Student: The target is an oxidized purine nucleoside triphosphate hydrolase from Catenulispora, paired with an 89-residue minibinder.

Target sequence: MLIATSALLRRTGSDGRPEVLVGLKKTGFGAGLVNCPGGKLEPGESPEEAVVREFMEETGMTLAAGDLTPAAELVFRFPDVPEWEDLRLHYFTATRFAGEPQESEEFAAGWLAEAELPYERMWDDSRLWLPPVLAGEHVVMDVTYAGRSKVASYTRQPSPAG

Starting binder: MDKEEKKEKLNKLLKLLKKVFKEIKENGKPSEEDKKLFREVEKAAEEIIKDYDEEVKNRVYSYIWFAVYFPDKGLDKEAIEILKEVFDE

In silico complex, binder last:
């Protein structure tokens, strides 16, 4: 099982409305979908260390591991796609960070009003767990895909203590 | 859909898309009129690519969406090129 991490940065926009940082992944797994910066853990990394590294690599932005709030633990299964491994995703939110998103050939990122999140342009599972995360809940969920793009089933689990 | 129909639909789609991009660049963000034009772009694109592979559709829709919502990222030219590439399939 692969282990990956991602984080949703949150801020108050200049007009007072909540904003989130979204990106367009141009290459690799999930290319052509809107998502948050992140990636696979390297050997010996914690999930927090991995997301800090991935944000610097993909956007040039700085996060501190201590400023990350655990928001979701997700397991994804792709039984119809033999070449894809199952994936565990550690998902964080953060309201403390530094820098502005830099453009790259692999990723473009920008600040978006939270109310305008384009769920139809994201992985199909996002509509299941991202709204409760935005409402302040912690989500633990198992998700099974049919093929590469559509959720076939899911089960929300109790959040673990601590 | 035959080649002539695809070409005609592509030309109409590109005209609408360039109009949307021009107005959004002048305003720095999409207005309500720009969002209406964007919805027309989406409907026109769907008519052409609805039966294409999901990965192709994702690429088309997301690049156009990003170009509309983040005009300072310069993705409008890439979105146009992706549409042209897709129509050659």
């Amino acid at each position: 099982m692969l282990i990956a991490t991602s984080a949703l940065l949150r801020r108050t926009g200049s007009d007072g409305r909540p904003e989130v940082l979204v990106g367009l992944k141009k290459t690799g797994f999930g290319a052509g979908l809107v998502n948050c910066p992140g990636g696979k853990l390297e050997p010996g990394e914690s999930p927090e260390e991995a997301v800090v590294r991935e944000f610097m690599e993909e956007t040039g932005m700085t996060l501190a591991a201590g400023d990350l709030t655990p928001a979701a633990e997700l397991v994804f299964r792709f039984p119809d796609v033999p070449e894809w491994e199952d994936l565990r995703l550690h998902y964080f939110t953060a309201t403390r960070f530094a820098g502005e998103p830099q453009e790259s050939e692999e990723f473009a990122a920008g600040w978006l009003a939270e109310a305008e999140l384009p769920y139809e342009r994201m992985w199909d599972d996002s509509r299941l767990w991202l709204p409760p995360v935005l409402a302040g809940e912690h989500v633990v969920m198992d998700v099974t895909y049919a093929g590469r793009s559509k959720v076939a089933s899911y089960t929300r689990q109790p959040s673990p203590a601590g | 859909m035959d080649k002539e129909e695809k070409k005609e639909k592509l030309n109409k789609l590109l005209k609408l898309l360039k109009k949307v991009f021009k107005e959004i660049k002048e305003n720095g963000k999409p207005s309500e009129e720009d969002k209406k034009l964007f919805r027309e772009v989406e409907k026109a694109a769907e008519e052409i690519i609805k039966d294409y592979d999901e990965e192709v559709k994702n690429r088309v829709y997301s690049y156009i969406w990003f170009a509309v919502y983040f005009p300072d990222k310069g993705l409008d030219k890439e979105a146009i090129e992706i549409l042209k590439e897709v129509f050659d399939e």

What is the site like?

Tutor: Its strands present nonpolar side chains, including V22, L24, V34, A108 and L112, with charged E116 and R121 nearby. The binder meets them mainly with its third helix and the following loop. All structures and binding effects here are computed, not measured, and may be mistaken. Each design is compared with the best so far, the reference.

Student: In the binder's fourth helix, L75 only grazes the target's L24, K26 and A108. What does L75→I do?

Tutor: It is predicted to improve binding, so this design becomes the reference. I75 packs against A108, and its branching near the backbone may suit that small nonpolar neighbor.

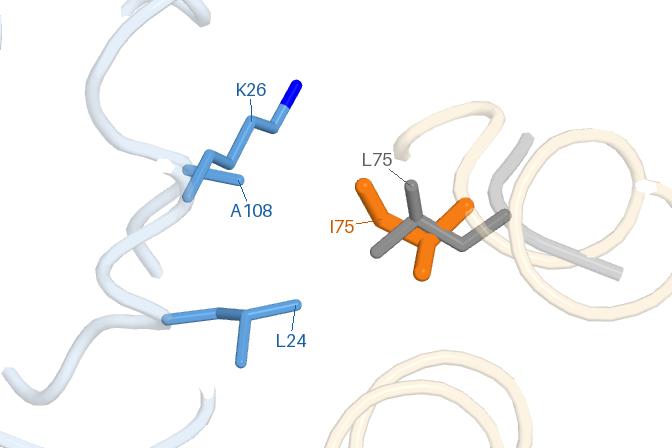
L75→I near the target's L24, K26 and A108, with the old side chain gray, the new one orange and target residues blue. Throughout, dashed lines are the polar contacts of just the one model drawn; a bond that most other predictions lack is treated as absent in the text.

Student: The binder's D72 sits in the loop, with no lasting target contact. What about D72→P?

Tutor: That is predicted to impair binding severely. P72 makes no steady contact either, while the binder's F70 loses the target's V22. Proline restricts the backbone and may distort the loop.

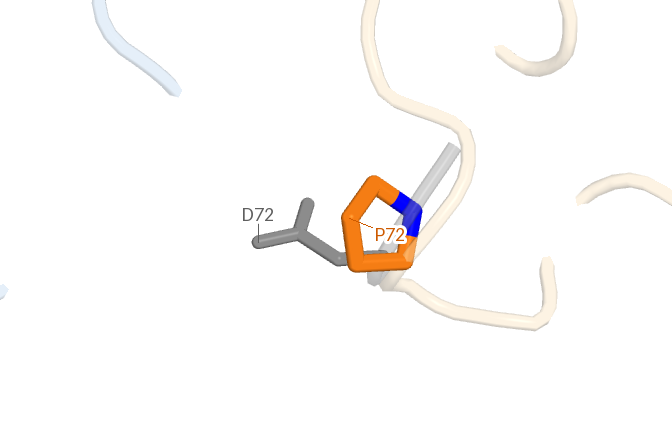
D72→P, with no target residue close enough to show.

Student: W65, on the binder's third helix, lies against the target's V34, L112 and P118. How does W65→Y fare?

Tutor: Predicted binding is greatly impaired. Y65 keeps P118 and hydrogen bonds to the backbone of E116, but gives up V34 and L112. The binder's F66 shifts from A108 and A109 toward V34, and F70 loses V22. The new bond apparently cannot replace tryptophan's broad nonpolar surface.

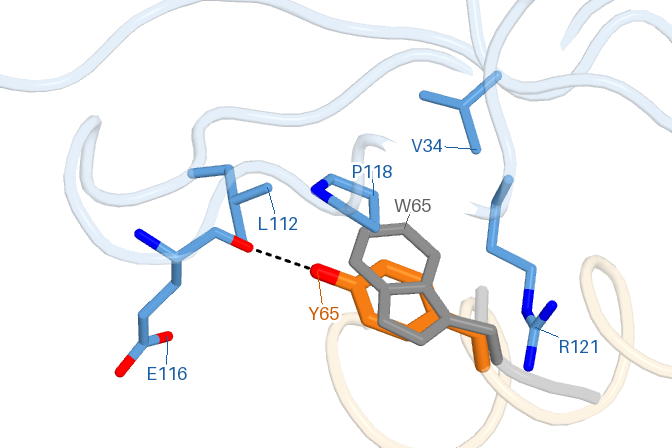
W65→Y among the target's V34, L112, E116, P118 and R121.

Student: Consider E42→D + R59→E + Y63→R + K73→R. In the binder, E42 forms a salt bridge with R121, R59 brushes G32, Y63 rests on L24, and K73 hydrogen bonds to A109's backbone.

Tutor: Together they are predicted to impair binding sharply. Yet D42, R63 and R73 preserve those interactions, and E59 skims K26, A31 and G32. F70 loses V22, but the contacts don't explain so large a drop or single out a substitution.

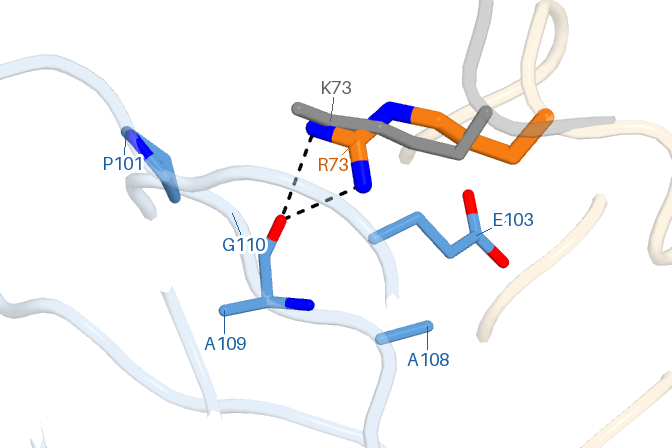
K73→R beside the target's P101, E103, A108, A109 and G110.

Student: And N58→H + Y63→G + K73→N + I75→E? The binder's N58 touches L33, Y63 touches L24, K73 bonds to A109, and I75 touches A108.

Tutor: This set is predicted to impair binding greatly, and the binder cannot be placed reliably enough to read contacts. Removing a ring from L24 and putting charge beside A108 could both hurt, but the four effects are inseparable.

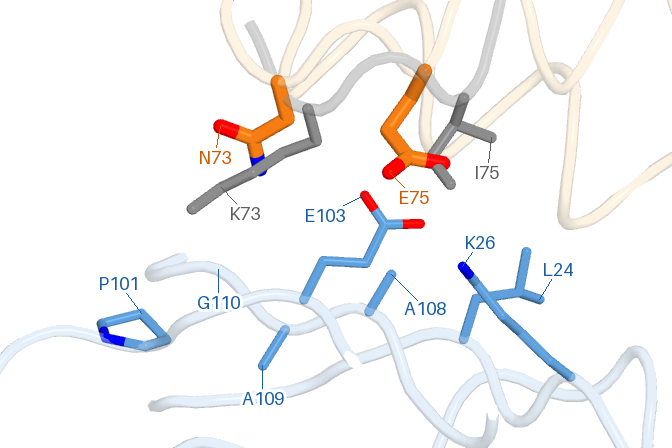
I75→E + K73→N near the target's L24, K26, E103 and A108 through G110.

Student: What happens when E42→M takes away that salt bridge between the binder's second helix and R121?

Tutor: Predicted binding is essentially unchanged, and the reference stays. M42 hardly reaches R121, which suggests the bridge contributes little, perhaps because water competes for both charges.

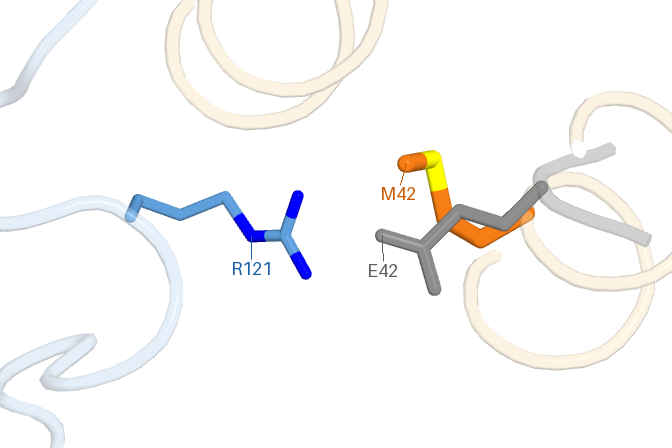
E42→M beside the target's R121.

Student: How about W65→V, at the binder position covering V34, L112 and P118?

Tutor: It is predicted to impair binding drastically, with no dependable arrangement of the complex. Valine is hydrophobic, but probably far too short to span those residues.

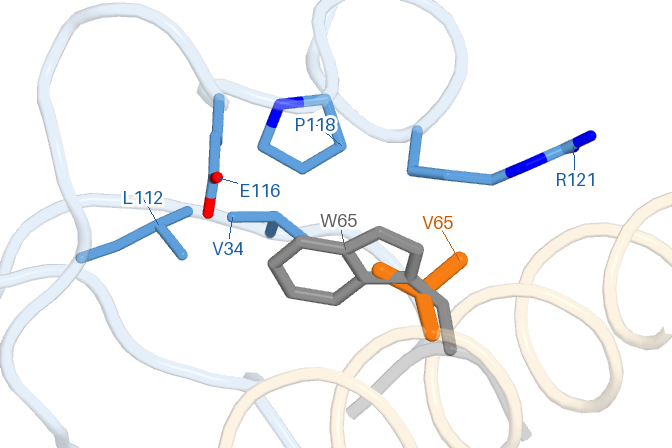
W65→V facing the target's V34, L112, E116, P118 and R121.

Student: Next door, the binder's F66 contacts G23, L24, A108 and A109. What does F66→M do?

Tutor: The substitution is predicted to impair binding. M66 retains only L24 and A108, and F70 loses V22. In this setting, a flexible chain may fit less well than the ring.

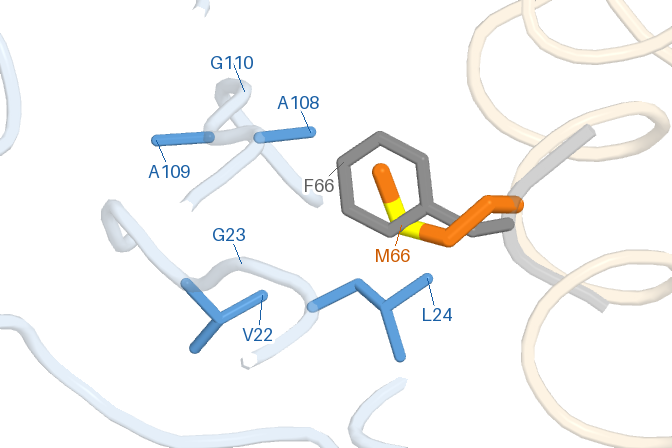
F66→M near the target's V22 through L24 and A108 through G110.

Student: S62, also on the binder's third helix, hydrogen bonds to the backbone of the target's G32. What of S62→G?

Tutor: Binding is predicted to improve, and G62 joins I75 in the reference. It has only faint contact with L24 and G32, so the contacts don't explain the gain. Removing the side chain might let the helix settle more comfortably. F70 loses V22 here too, so that loss alone is a poor explanation for the earlier setbacks.

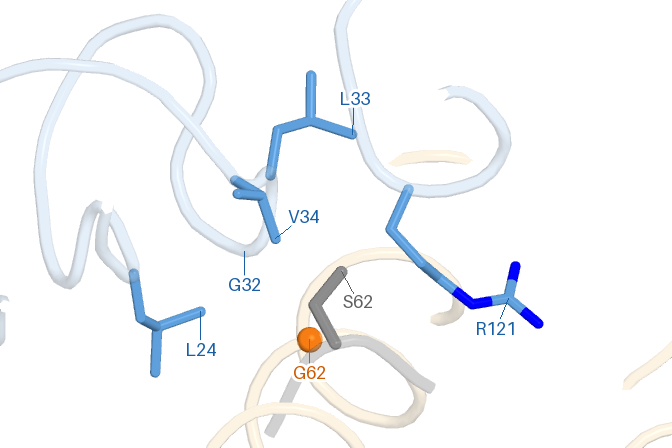
S62→G near the target's L24, G32, L33, V34 and R121.

Student: With G62 in place, the binder's D72 still has no steady partner. How does D72→P fare now?

Tutor: Again it is predicted to impair binding, though by a smaller margin. P72 stays clear of the target, but neighboring K73 loses its hydrogen bond to A109. Both results fit an indirect effect on the loop's shape.

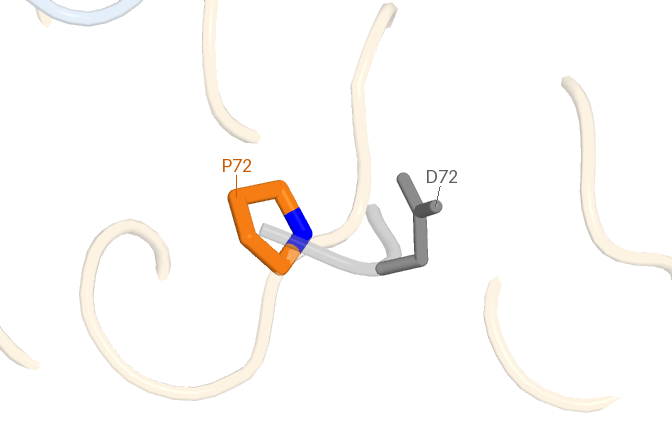
D72→P, with no target residue within drawing range.

Student: Take R59→I + Y61→L + F66→A + K73→L. The binder's R59 grazes G32, Y61 leans on R121, F66 covers G23, L24, A108 and A109, and K73 bonds to A109.

Tutor: The combination is predicted to improve binding, and all four enter the reference. I59 packs against A31 and G32, L61 keeps R121, A66 keeps only L24, and L73 meets A108. Elsewhere in the binder, E46 gains a salt bridge with R121, Y63 reaches K26 and W65 reaches R121, while F70 leaves W111 and L112.

Student: Why would alanine work at 66 when methionine didn't?

Tutor: Its surroundings differ. The new aliphatic side chains may compensate, or a smaller residue may let the helix reseat. No substitution can be credited separately, and alanine could even be a cost.

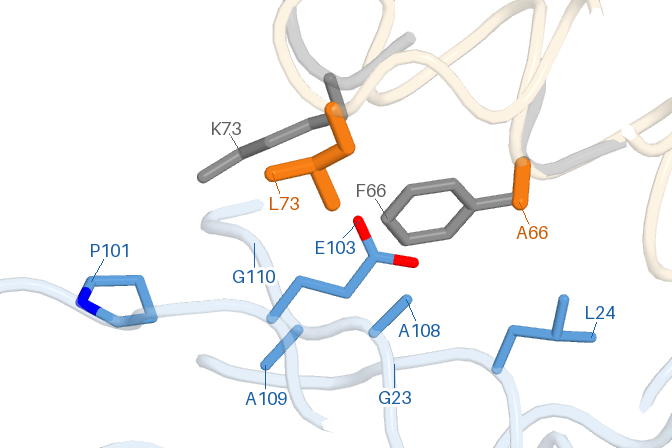
F66→A + K73→L near the target's G23, L24, E103 and A108 through G110.

Student: E4, in the binder's first helix, has no regular contact with the target. What does E4→K change?

Tutor: Predicted binding stays about level, so it isn't kept. K4 also finds no partner, and the charge reversal is presumably too remote to matter.

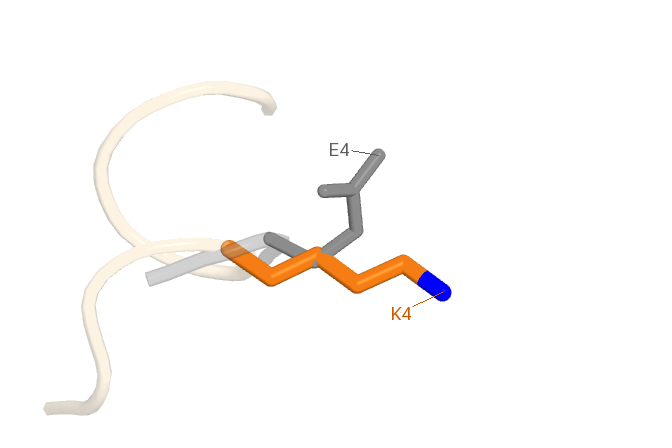
E4→K, with no target residue near enough to appear.

Student: The binder's W65 now touches R121 as well as V34, L112 and P118. What about W65→Y here?

Tutor: Tyrosine is predicted to impair binding, less dramatically than before. It holds V34, P118 and R121 but misses L112. The binder's I59 loses G32, while F70 gains G23. Both tyrosine designs lose L112, suggesting that tryptophan's reach matters.

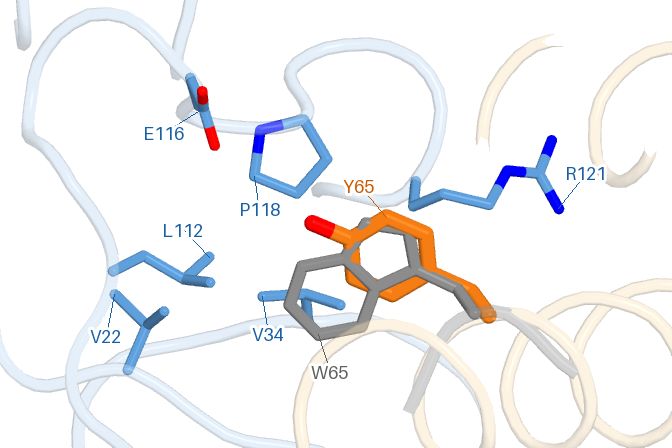
W65→Y amid the target's V22, V34, L112, E116, P118 and R121.

Student: And E55→D, where the binder's third helix makes no persistent contact?

Tutor: No appreciable change in binding is predicted, and E55 stays. Aspartate keeps the charge and likewise has no steady partner.

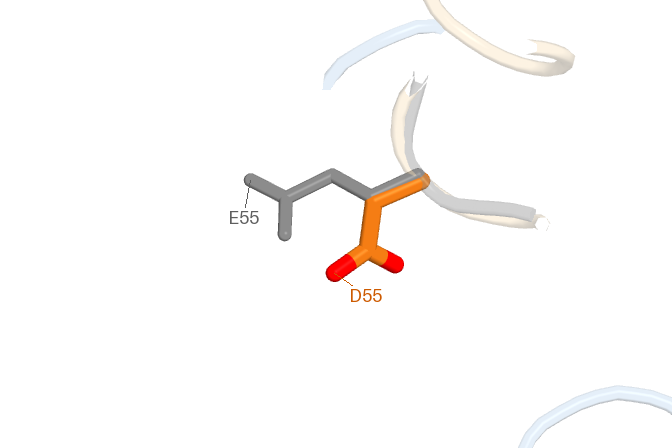
E55→D, with no target residue in close range.

Student: F38, in the binder's second helix, also lacks a steady target contact. What does F38→Y bring?

Tutor: Predicted binding is much the same, so the reference stands. Y38 just brushes R121, evidently too lightly to count.

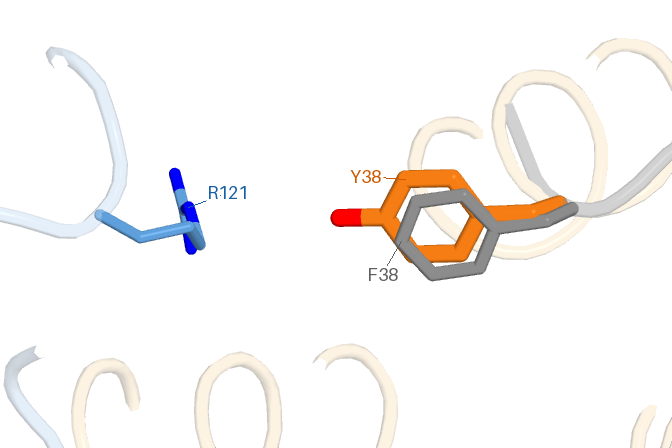
F38→Y near the target's R121.

Student: What about I59→E + L61→S + W65→I + F70→Y? The binder's I59 touches A31 and G32, L61 touches R121, W65 spans V34, L112, P118 and R121, and F70 covers V22, A109 and G110.

Tutor: A large impairment of binding is predicted, and the binder's position becomes uncertain. Losing tryptophan is a plausible cause given the other results at 65, but three more packing residues become more polar at once.

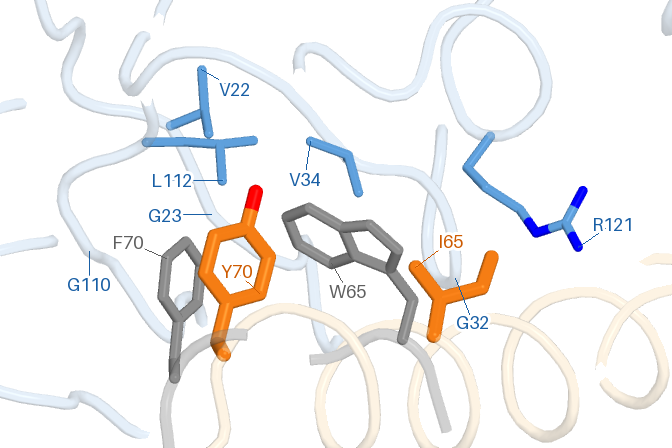
F70→Y + W65→I near the target's V22, G23, G32, V34, G110, L112 and R121.

Student: Which design is best overall?

Tutor: The one carrying R59→I + Y61→L + S62→G + F66→A + K73→L + L75→I. It is predicted to improve binding greatly over the start, and its interface is modelled with confidence.

Final binder: MDKEEKKEKLNKLLKLLKKVFKEIKENGKPSEEDKKLFREVEKAAEEIIKDYDEEVKNIVLGYIWAAVYFPDLGIDKEAIEILKEVFDE

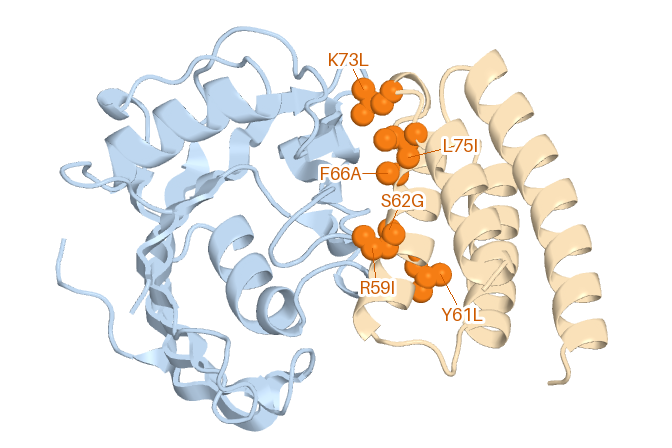
The final complex, with the target pale blue, the binder pale orange and side chains differing from the start as orange spheres.

Student: So what does this target want from a binder?

Tutor: The predictions most clearly favor tryptophan at binder position 65, spanning the target's V34, L112, P118 and R121. Around it, the best design places Y63 against L24 and K26, Y69 against L112, and F70 over V22, A109 and G110, though none of these is tested alone. Glycine is favored over serine at 62, and isoleucine over leucine at 75. Aliphatic I59, L61, A66 and L73 are favored as a group.

Charges line the rim, where the binder's K35 pairs with E116, E42 and E46 with R121, and E78 with K26, although the E42 bridge looks dispensable in the design that tests it. The predictions argue against smaller residues at 65, proline at 72, methionine in place of F66, and combinations that trade nonpolar packing for polar or charged side chains.